Side-chain substitutions at the interface of a minibinder with FabZ

The surface covered by the binder ran from a group of loops, across a helix, to the edge of a β-sheet. It belonged to FabZ from Flavobacteriales, a dehydratase of bacterial fatty acid synthesis. All complexes described here were modelled, and every binding outcome is a prediction drawn from those models, not a measurement.

Target sequence: MEITLPNSDQSFVGSLIPQKAPFVMVGEVSEYSENHVISGFTIKEDNLFVHEGIFQASGLIEHQAQTVALHTGYKYFLLGKESPTGYIGAIKSFEADALPKLGDQLVTEATILNEMLGVTLVEIITKINDTVIAKSQMKTVVK

Starting sequence of the 92-residue binder: MQFTKEEIKELLDLVRSSAKSPFDEFYLMLMFLLLRAAQQPDKQEELAKVVKILKEKGVAKLSEDERKDILNQLKEIAGPNYDSKFNYKGNQ

The binder's first helix lay along the target loops bearing Phe23, Leu48, Phe49 and His51. Its second helix crossed target Ala57, Ser58, Ile61 and Glu62, while its C-terminal loop and strand paired with the target backbone from Ile91 to Ala96. Each variant was made from the running best, initially this design, and compared with it. All substitutions were in the binder.

The first variant, Lys9→Glu/Phe32→His, gave a predicted loss. In the first helix, Glu9 touched target Leu48 but lacked the lysine's hydrogen bond to the Val50 backbone. In the second, Phe32 had rested against target Ile61, Glu62 and Ile91, whereas histidine turned toward Tyr87 and Ile88, hydrogen bonding to Glu62 and the Ile88 backbone. The binder also shifted, and either substitution could have been responsible.

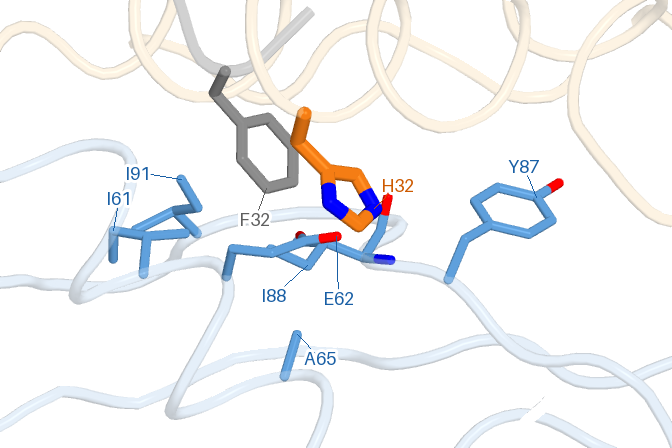
Phe32→His near target Ile61, Glu62, Ile88 and Ile91, with the old side chain gray, the new one orange and target residues blue. Here and below, any dashes link polar atoms that lie close in one sampled model; the description keeps to bonds found in a majority of the models.

Tyr27→Ala/Phe32→Tyr, in the second helix, was predicted to be damaging. Binder Tyr27 had only grazed target Ser58, and alanine made no lasting contact. Tyr32 kept target Ile61 but lost Glu62 and Ile91. The added hydroxyl may have suited this largely nonpolar site poorly, although its effect was not isolated.

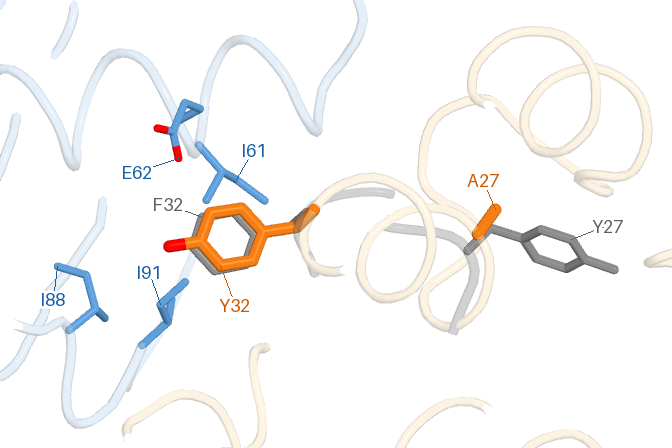
Tyr27→Ala/Phe32→Tyr with target Ile61, Glu62, Ile88 and Ile91.

A predicted loss followed Gln39→Tyr, farther along the second helix. Glutamine had leaned on target Phe23; tyrosine kept that contact, reached Gln19 and hydrogen bonded to Glu62 and Gln66. These added contacts did not explain the result.

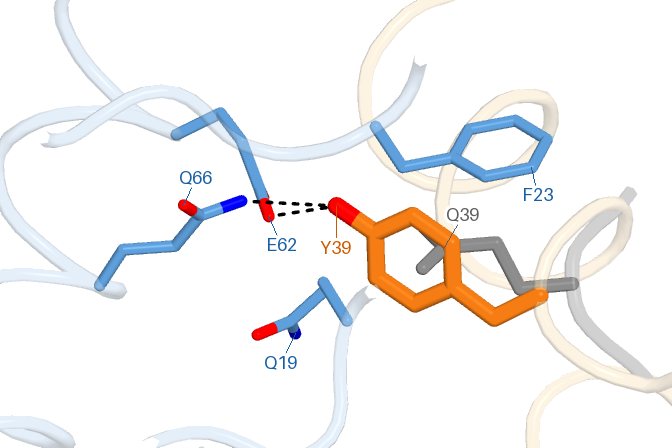
Gln39→Tyr with target Gln19, Phe23, Glu62 and Gln66.

Tyr82→Phe was predicted to be tolerated, leaving the running best in place. This loop tyrosine had only brushed target Ile88 and Gly89, and phenylalanine had no persistent partner, suggesting that the hydroxyl contributed little.

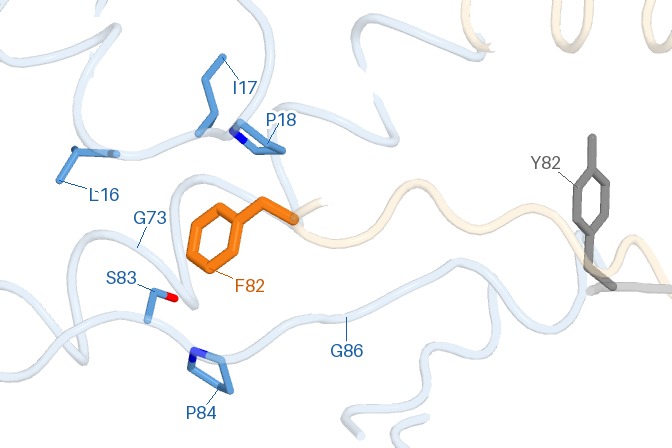
Tyr82→Phe, with the old binder overlaid on the new pose, near target Leu16, Ile17, Pro18 and Pro84.

Phe23→Val, in the loop between the binder's helices, produced a predicted loss. The ring had spanned target Ala57 and Leu99, whereas valine scarcely reached Ala57. The hydrogen bond from the backbone of binder Leu28 to target Ser58 also disappeared. A large side chain here probably helped seat the adjoining helix.

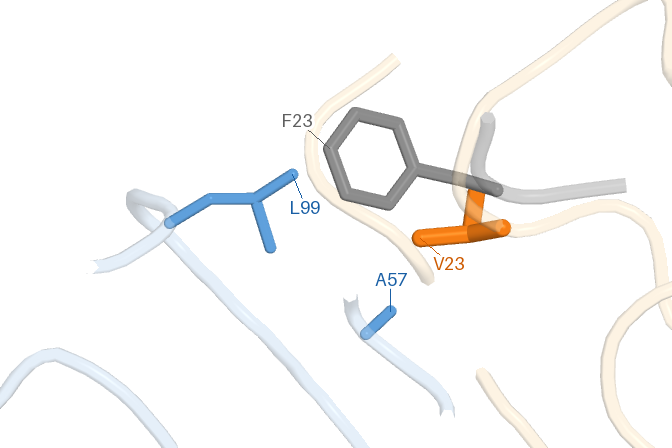
Binder Phe23→Val with target Ala57 and Leu99.

Met31→Tyr/Arg36→Lys was predicted to be severely damaging. Both positions lay in the second helix: Tyr31 retained methionine's contact with target Ser58 and added Phe49, while Lys36 preserved the salt bridge to target Glu62. Binder Leu28 lost its backbone bond to target Ser58. Crowding by the rigid ring was one possibility, but the contacts did not account for so large an effect.

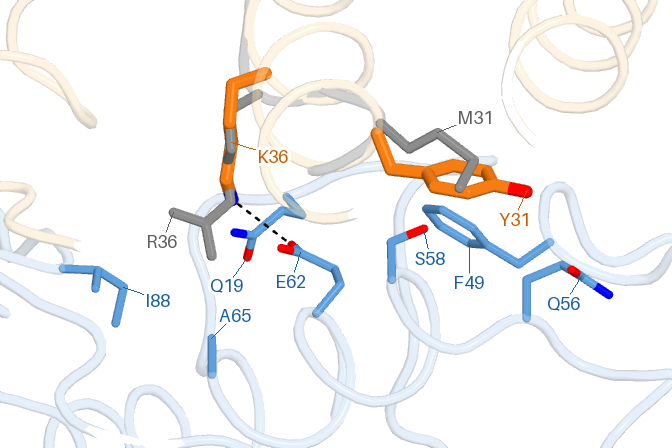
Met31→Tyr/Arg36→Lys with target Phe49, Gln56, Ser58 and Glu62.

In the binder's strand, Phe86→Gly led to a predicted loss. Phenylalanine had nestled among target Ile61, Ile91 and Phe94, bridging helix and sheet. Glycine only skimmed target Gly89, and the binder moved. Removing the ring presumably cost a hydrophobic anchor and made the strand more flexible.

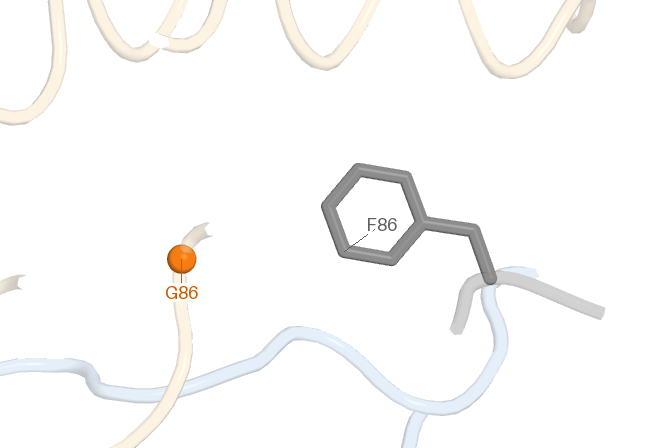
Phe86→Gly, with the old binder overlaid on the new pose and no target residue near enough to be drawn.

Arg16→Ala, in the first helix, brought a predicted gain and became the running best. Arginine had hydrogen bonded to target His51 and lain against it and Gln56. Alanine still touched His51, which now formed a hydrogen bond with binder Asp13. Farther away, binder Pro22 met target Leu99 and binder Leu28 met target Phe94, although some other contacts lapsed. The shorter side chain may have let the binder settle more comfortably.

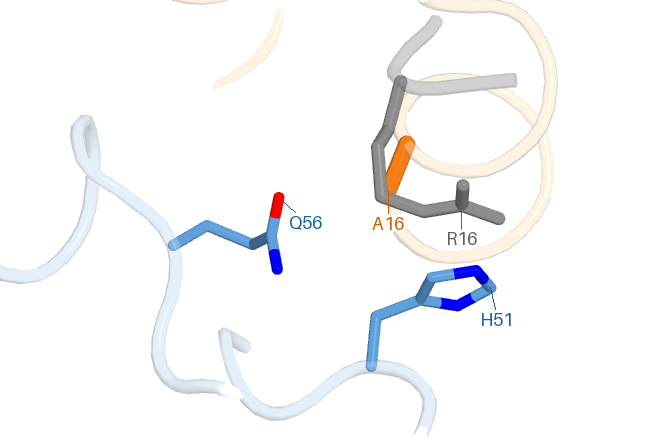
Arg16→Ala with target His51 and Gln56.

Arg36→Tyr left predicted binding about the same and was not retained. The salt bridge to target Glu62 gave way to a hydrogen bond and close contact with the same residue, so a neutral donor could apparently stand in for the positive charge.

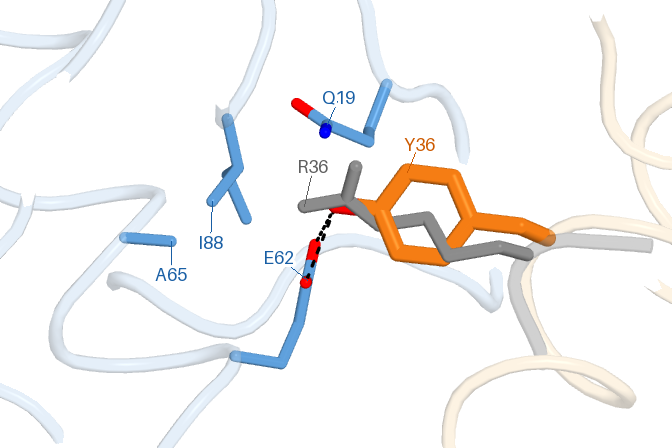
Arg36→Tyr with target Gln19, Glu62, Ala65 and Ile88.

For Leu12→Val/Asp13→Leu, in the first helix, the predicted loss was large. Leucine at position 12 had reached both target Leu48 and Phe49, but valine reached only Phe49. Leu13 stayed against target His51 without being able to hydrogen bond to it, and binder Lys9 and Ala16 also lost contacts with this target loop. Together, shorter reach and a missing polar partner may have loosened the helix's hold.

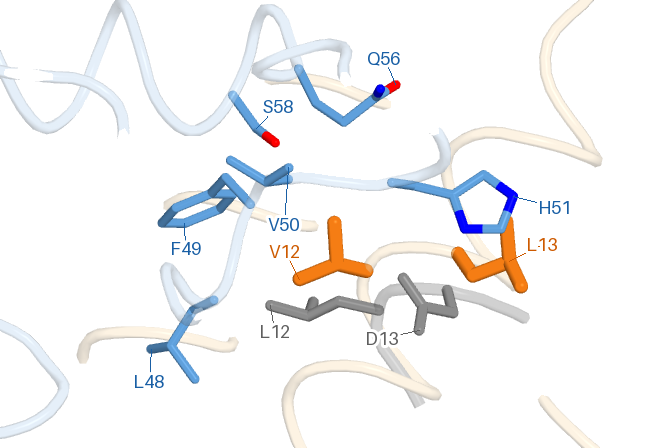
Leu12→Val/Asp13→Leu with target Leu48, Phe49, Val50 and His51.

Leu28→Gly was predicted to be damaging. From the second helix, leucine had contacted target Ala57, Ile61 and Phe94 while its backbone bonded to Ser58. Glycine kept only a faint contact with Ser58. It probably left the site underfilled, and its low helix propensity may have added to the cost.

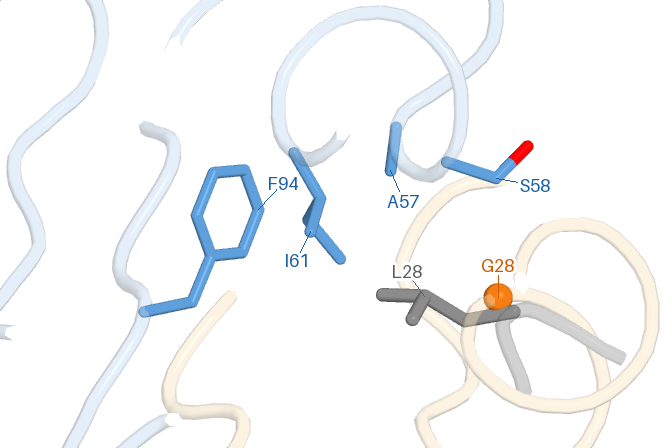
Leu28→Gly with target Ala57, Ser58, Ile61 and Phe94.

The combination Ile8→Leu/Leu12→Arg/Asp13→Glu/Phe86→His gave a large predicted loss. Leu8 preserved the contacts with target Phe23 and Leu48. Arg12 brought a charge beside target Phe49 and traded nonpolar contact with Leu48 for a bond to its backbone. Glu13 lost the hydrogen bond to target His51, His86 lost the ring's contacts with target Ile61 and Ile91, and the pose changed. With both ends of the interface disturbed, no single substitution could be blamed.

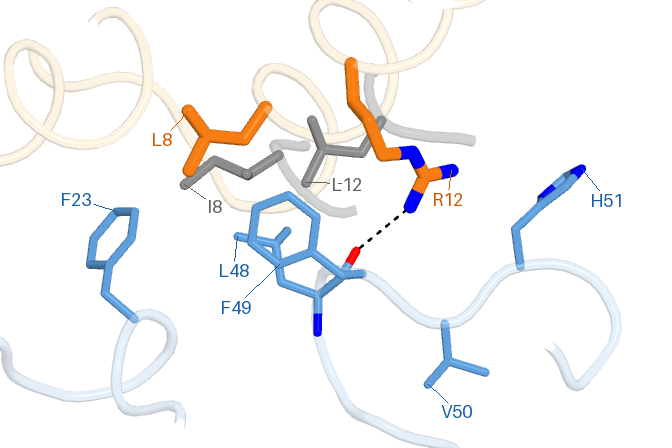
Ile8→Leu/Leu12→Arg with target Phe23, Leu48, Phe49 and His51.

Asn87→Phe, in the strand, was predicted to be neutral and was not carried forward. Asparagine had touched target Lys92 and bonded to its backbone; phenylalanine lay against Ser93 and paired with Phe94 through the main chain. Such pairing needs no particular side chain, which may explain the tolerance.

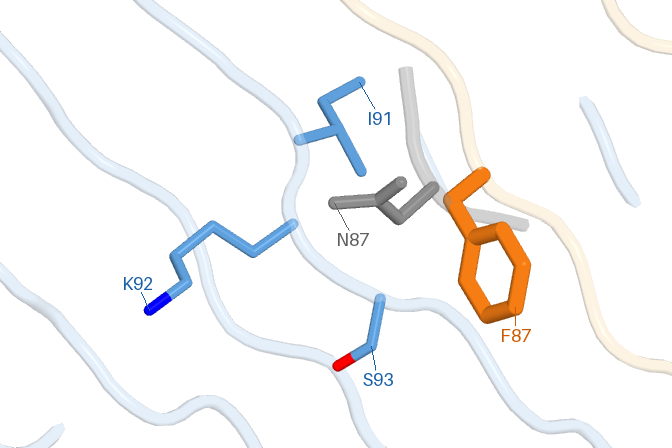
Asn87→Phe with target Ile91, Lys92 and Ser93.

Leu28→Val was predicted to be advantageous and was adopted. Valine gave up target Ile61 and Phe94 but sat against Ala57 and Ser58, keeping the backbone hydrogen bond to Ser58. Taken with the glycine variant, this suggested that the close approach of the binder and target helices suited a compact nonpolar side chain.

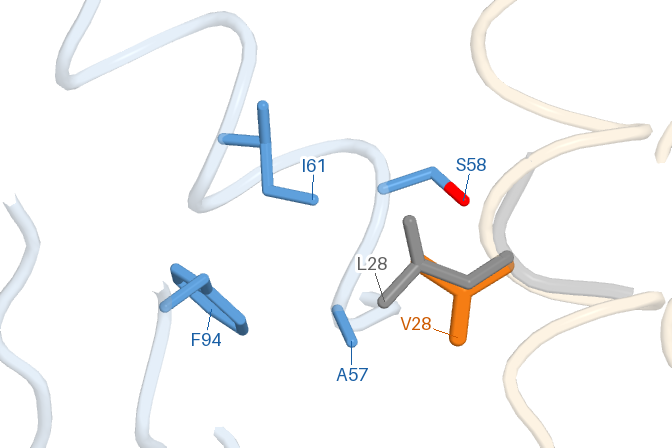
Leu28→Val with target Ala57, Ser58, Ile61 and Phe94.

Leu35→Phe/Asn91→Lys yielded a predicted gain, and both substitutions entered the running best. In the second helix, Phe35 kept leucine's contacts with target Phe23, Leu48, Phe49 and Glu62 and extended to Met25. Binder residue 91, near the C terminus, only grazed target Asp97 in either form. Better filling of the hydrophobic pocket was a plausible explanation, but neither substitution was tested alone.

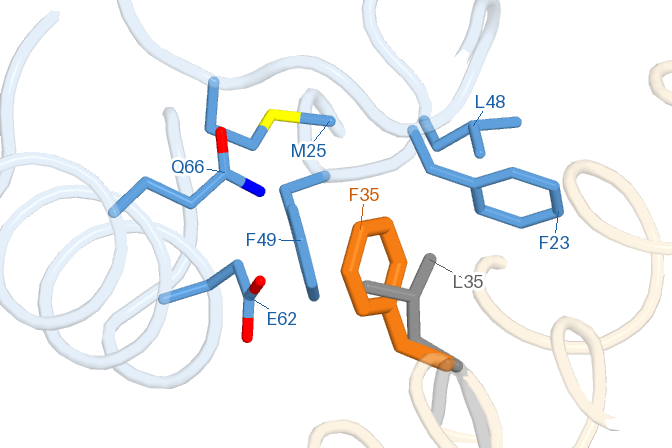
Leu35→Phe with target Phe23, Met25, Leu48, Phe49 and Glu62.

With Val28→His came a predicted loss. Histidine lay against target Ala57 and Ser58 and bonded to the Ser58 backbone, replacing the hydrogen bond made by the binder's own backbone. A bulkier, polar ring apparently fitted this spot less well than valine.

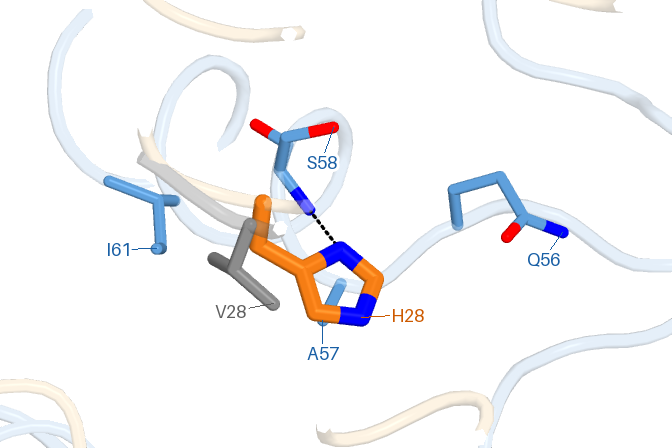
Val28→His with target Gln56, Ala57, Ser58 and Ile61.

Met31→Gln/Ala38→Ser/Ser84→Ile/Lys91→Asn was predicted to be tolerated but was not kept. Gln31 retained methionine's contact with target Gln56, lost Phe49 and hydrogen bonded to Ser58, while Ser38 drew away from target Phe23. Ile84 remained against target Ile91 without serine's backbone bond, and Asn91 lost a marginal contact with target Asp97. The effects may have been small or may have cancelled.

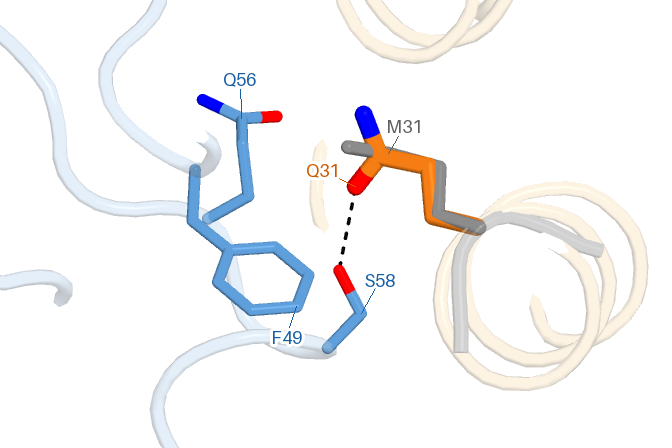
Met31→Gln with target Phe49, Gln56 and Ser58.

Phe32→Trp/Pro80→Gly/Ser84→Ile/Tyr88→Leu was predicted to be advantageous and became the running best. Tryptophan kept target Ile61 and Ile91, added Ile88 and hydrogen bonded to Glu62. Its indole thus offered a donor while holding the Ile91 contact that histidine and tyrosine had lost. In the loop, Gly80 gave up proline's contact with target Tyr87, neighbouring binder Asn81 bonded to the backbone of target Gly89, and Ile84 again touched target Ile91 without the backbone bond. In the strand, Leu88 kept target Phe94 and added Ala96. The gain could be assigned only to the set.

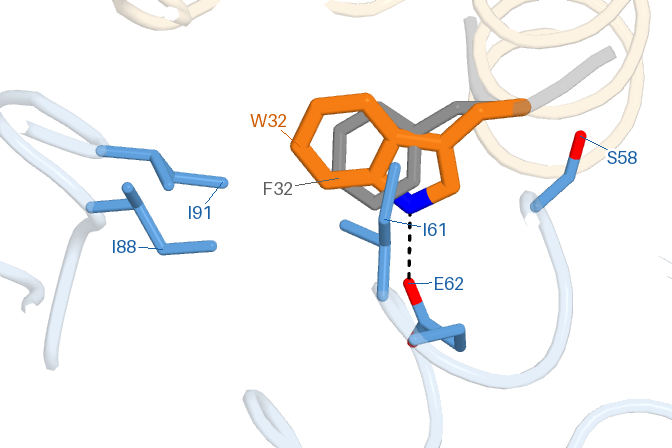
Phe32→Trp with target Ile61, Glu62, Ile88 and Ile91.

Lys5→Met/Asp13→Leu/Pro22→Ala/Lys85→Tyr resulted in a predicted loss. Met5 still touched target Pro22 but could not form the salt bridge to Asp46, and Leu13 again forfeited the hydrogen bond to target His51. Ala22 hardly reached target Leu99, on which proline had rested. Tyr85 preserved backbone pairing with target Ile91 and Phe94 and added contact with Lys92. The first helix's lost polar interactions may have contributed, though they were not tested separately.

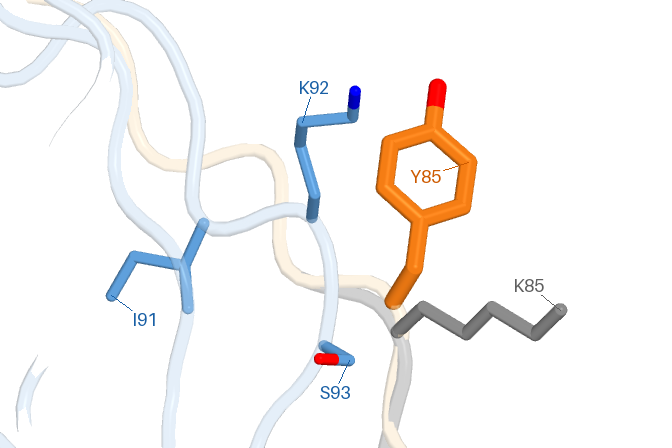
Lys85→Tyr with target Ile91, Lys92 and Ser93.

The best design overall carried Arg16→Ala/Leu28→Val/Phe32→Trp/Leu35→Phe/Pro80→Gly/Ser84→Ile/Tyr88→Leu/Asn91→Lys. It showed a large predicted gain over the start, and its interface was modelled with confidence.

Its sequence was: MQFTKEEIKELLDLVASSAKSPFDEFYVMLMWLLFRAAQQPDKQEELAKVVKILKEKGVAKLSEDERKDILNQLKEIAGGNYDIKFNLKGKQ

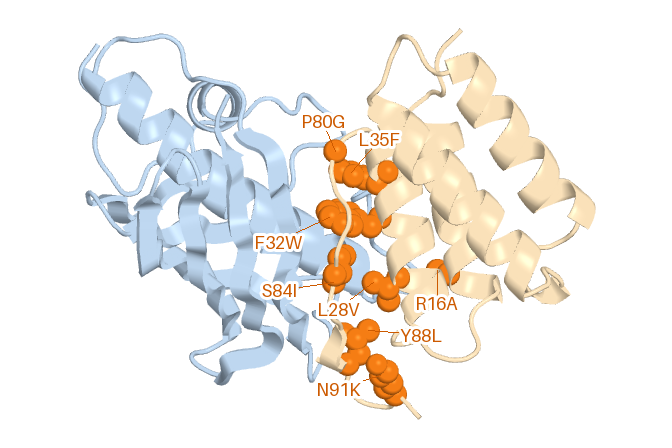
The final complex, with the target pale blue, the binder pale orange and side chains that differ from the start as orange spheres.

Against this surface, the predictions favored a second helix whose hydrophobic side chains were sized to their sites. Compact valine suited binder position 28, against target Ala57 and Ser58. With support only from combined substitutions, tryptophan suited position 32, between the target's isoleucines and Glu62, and phenylalanine suited position 35, in the pocket of target Phe23, Met25, Leu48 and Phe49. Large nonpolar rings were favored at binder position 23, beside target Leu99, and at position 86, beside target Ile61 and Phe94, on a strand paired with the target's sheet. Position 36 accepted either arginine or tyrosine as a partner for target Glu62.

Along the first helix, the predictions favored a small residue at position 16 and, less certainly, leucine at 12 against target Leu48 and Phe49, aspartate at 13 for target His51, and lysines at 5 and 9 for target Asp46 and the Val50 backbone. They argued against shrinking the rings at binder positions 23 and 86, against glycine or histidine at 28, and against tyrosine at 39, where additional contacts came with weaker predicted binding.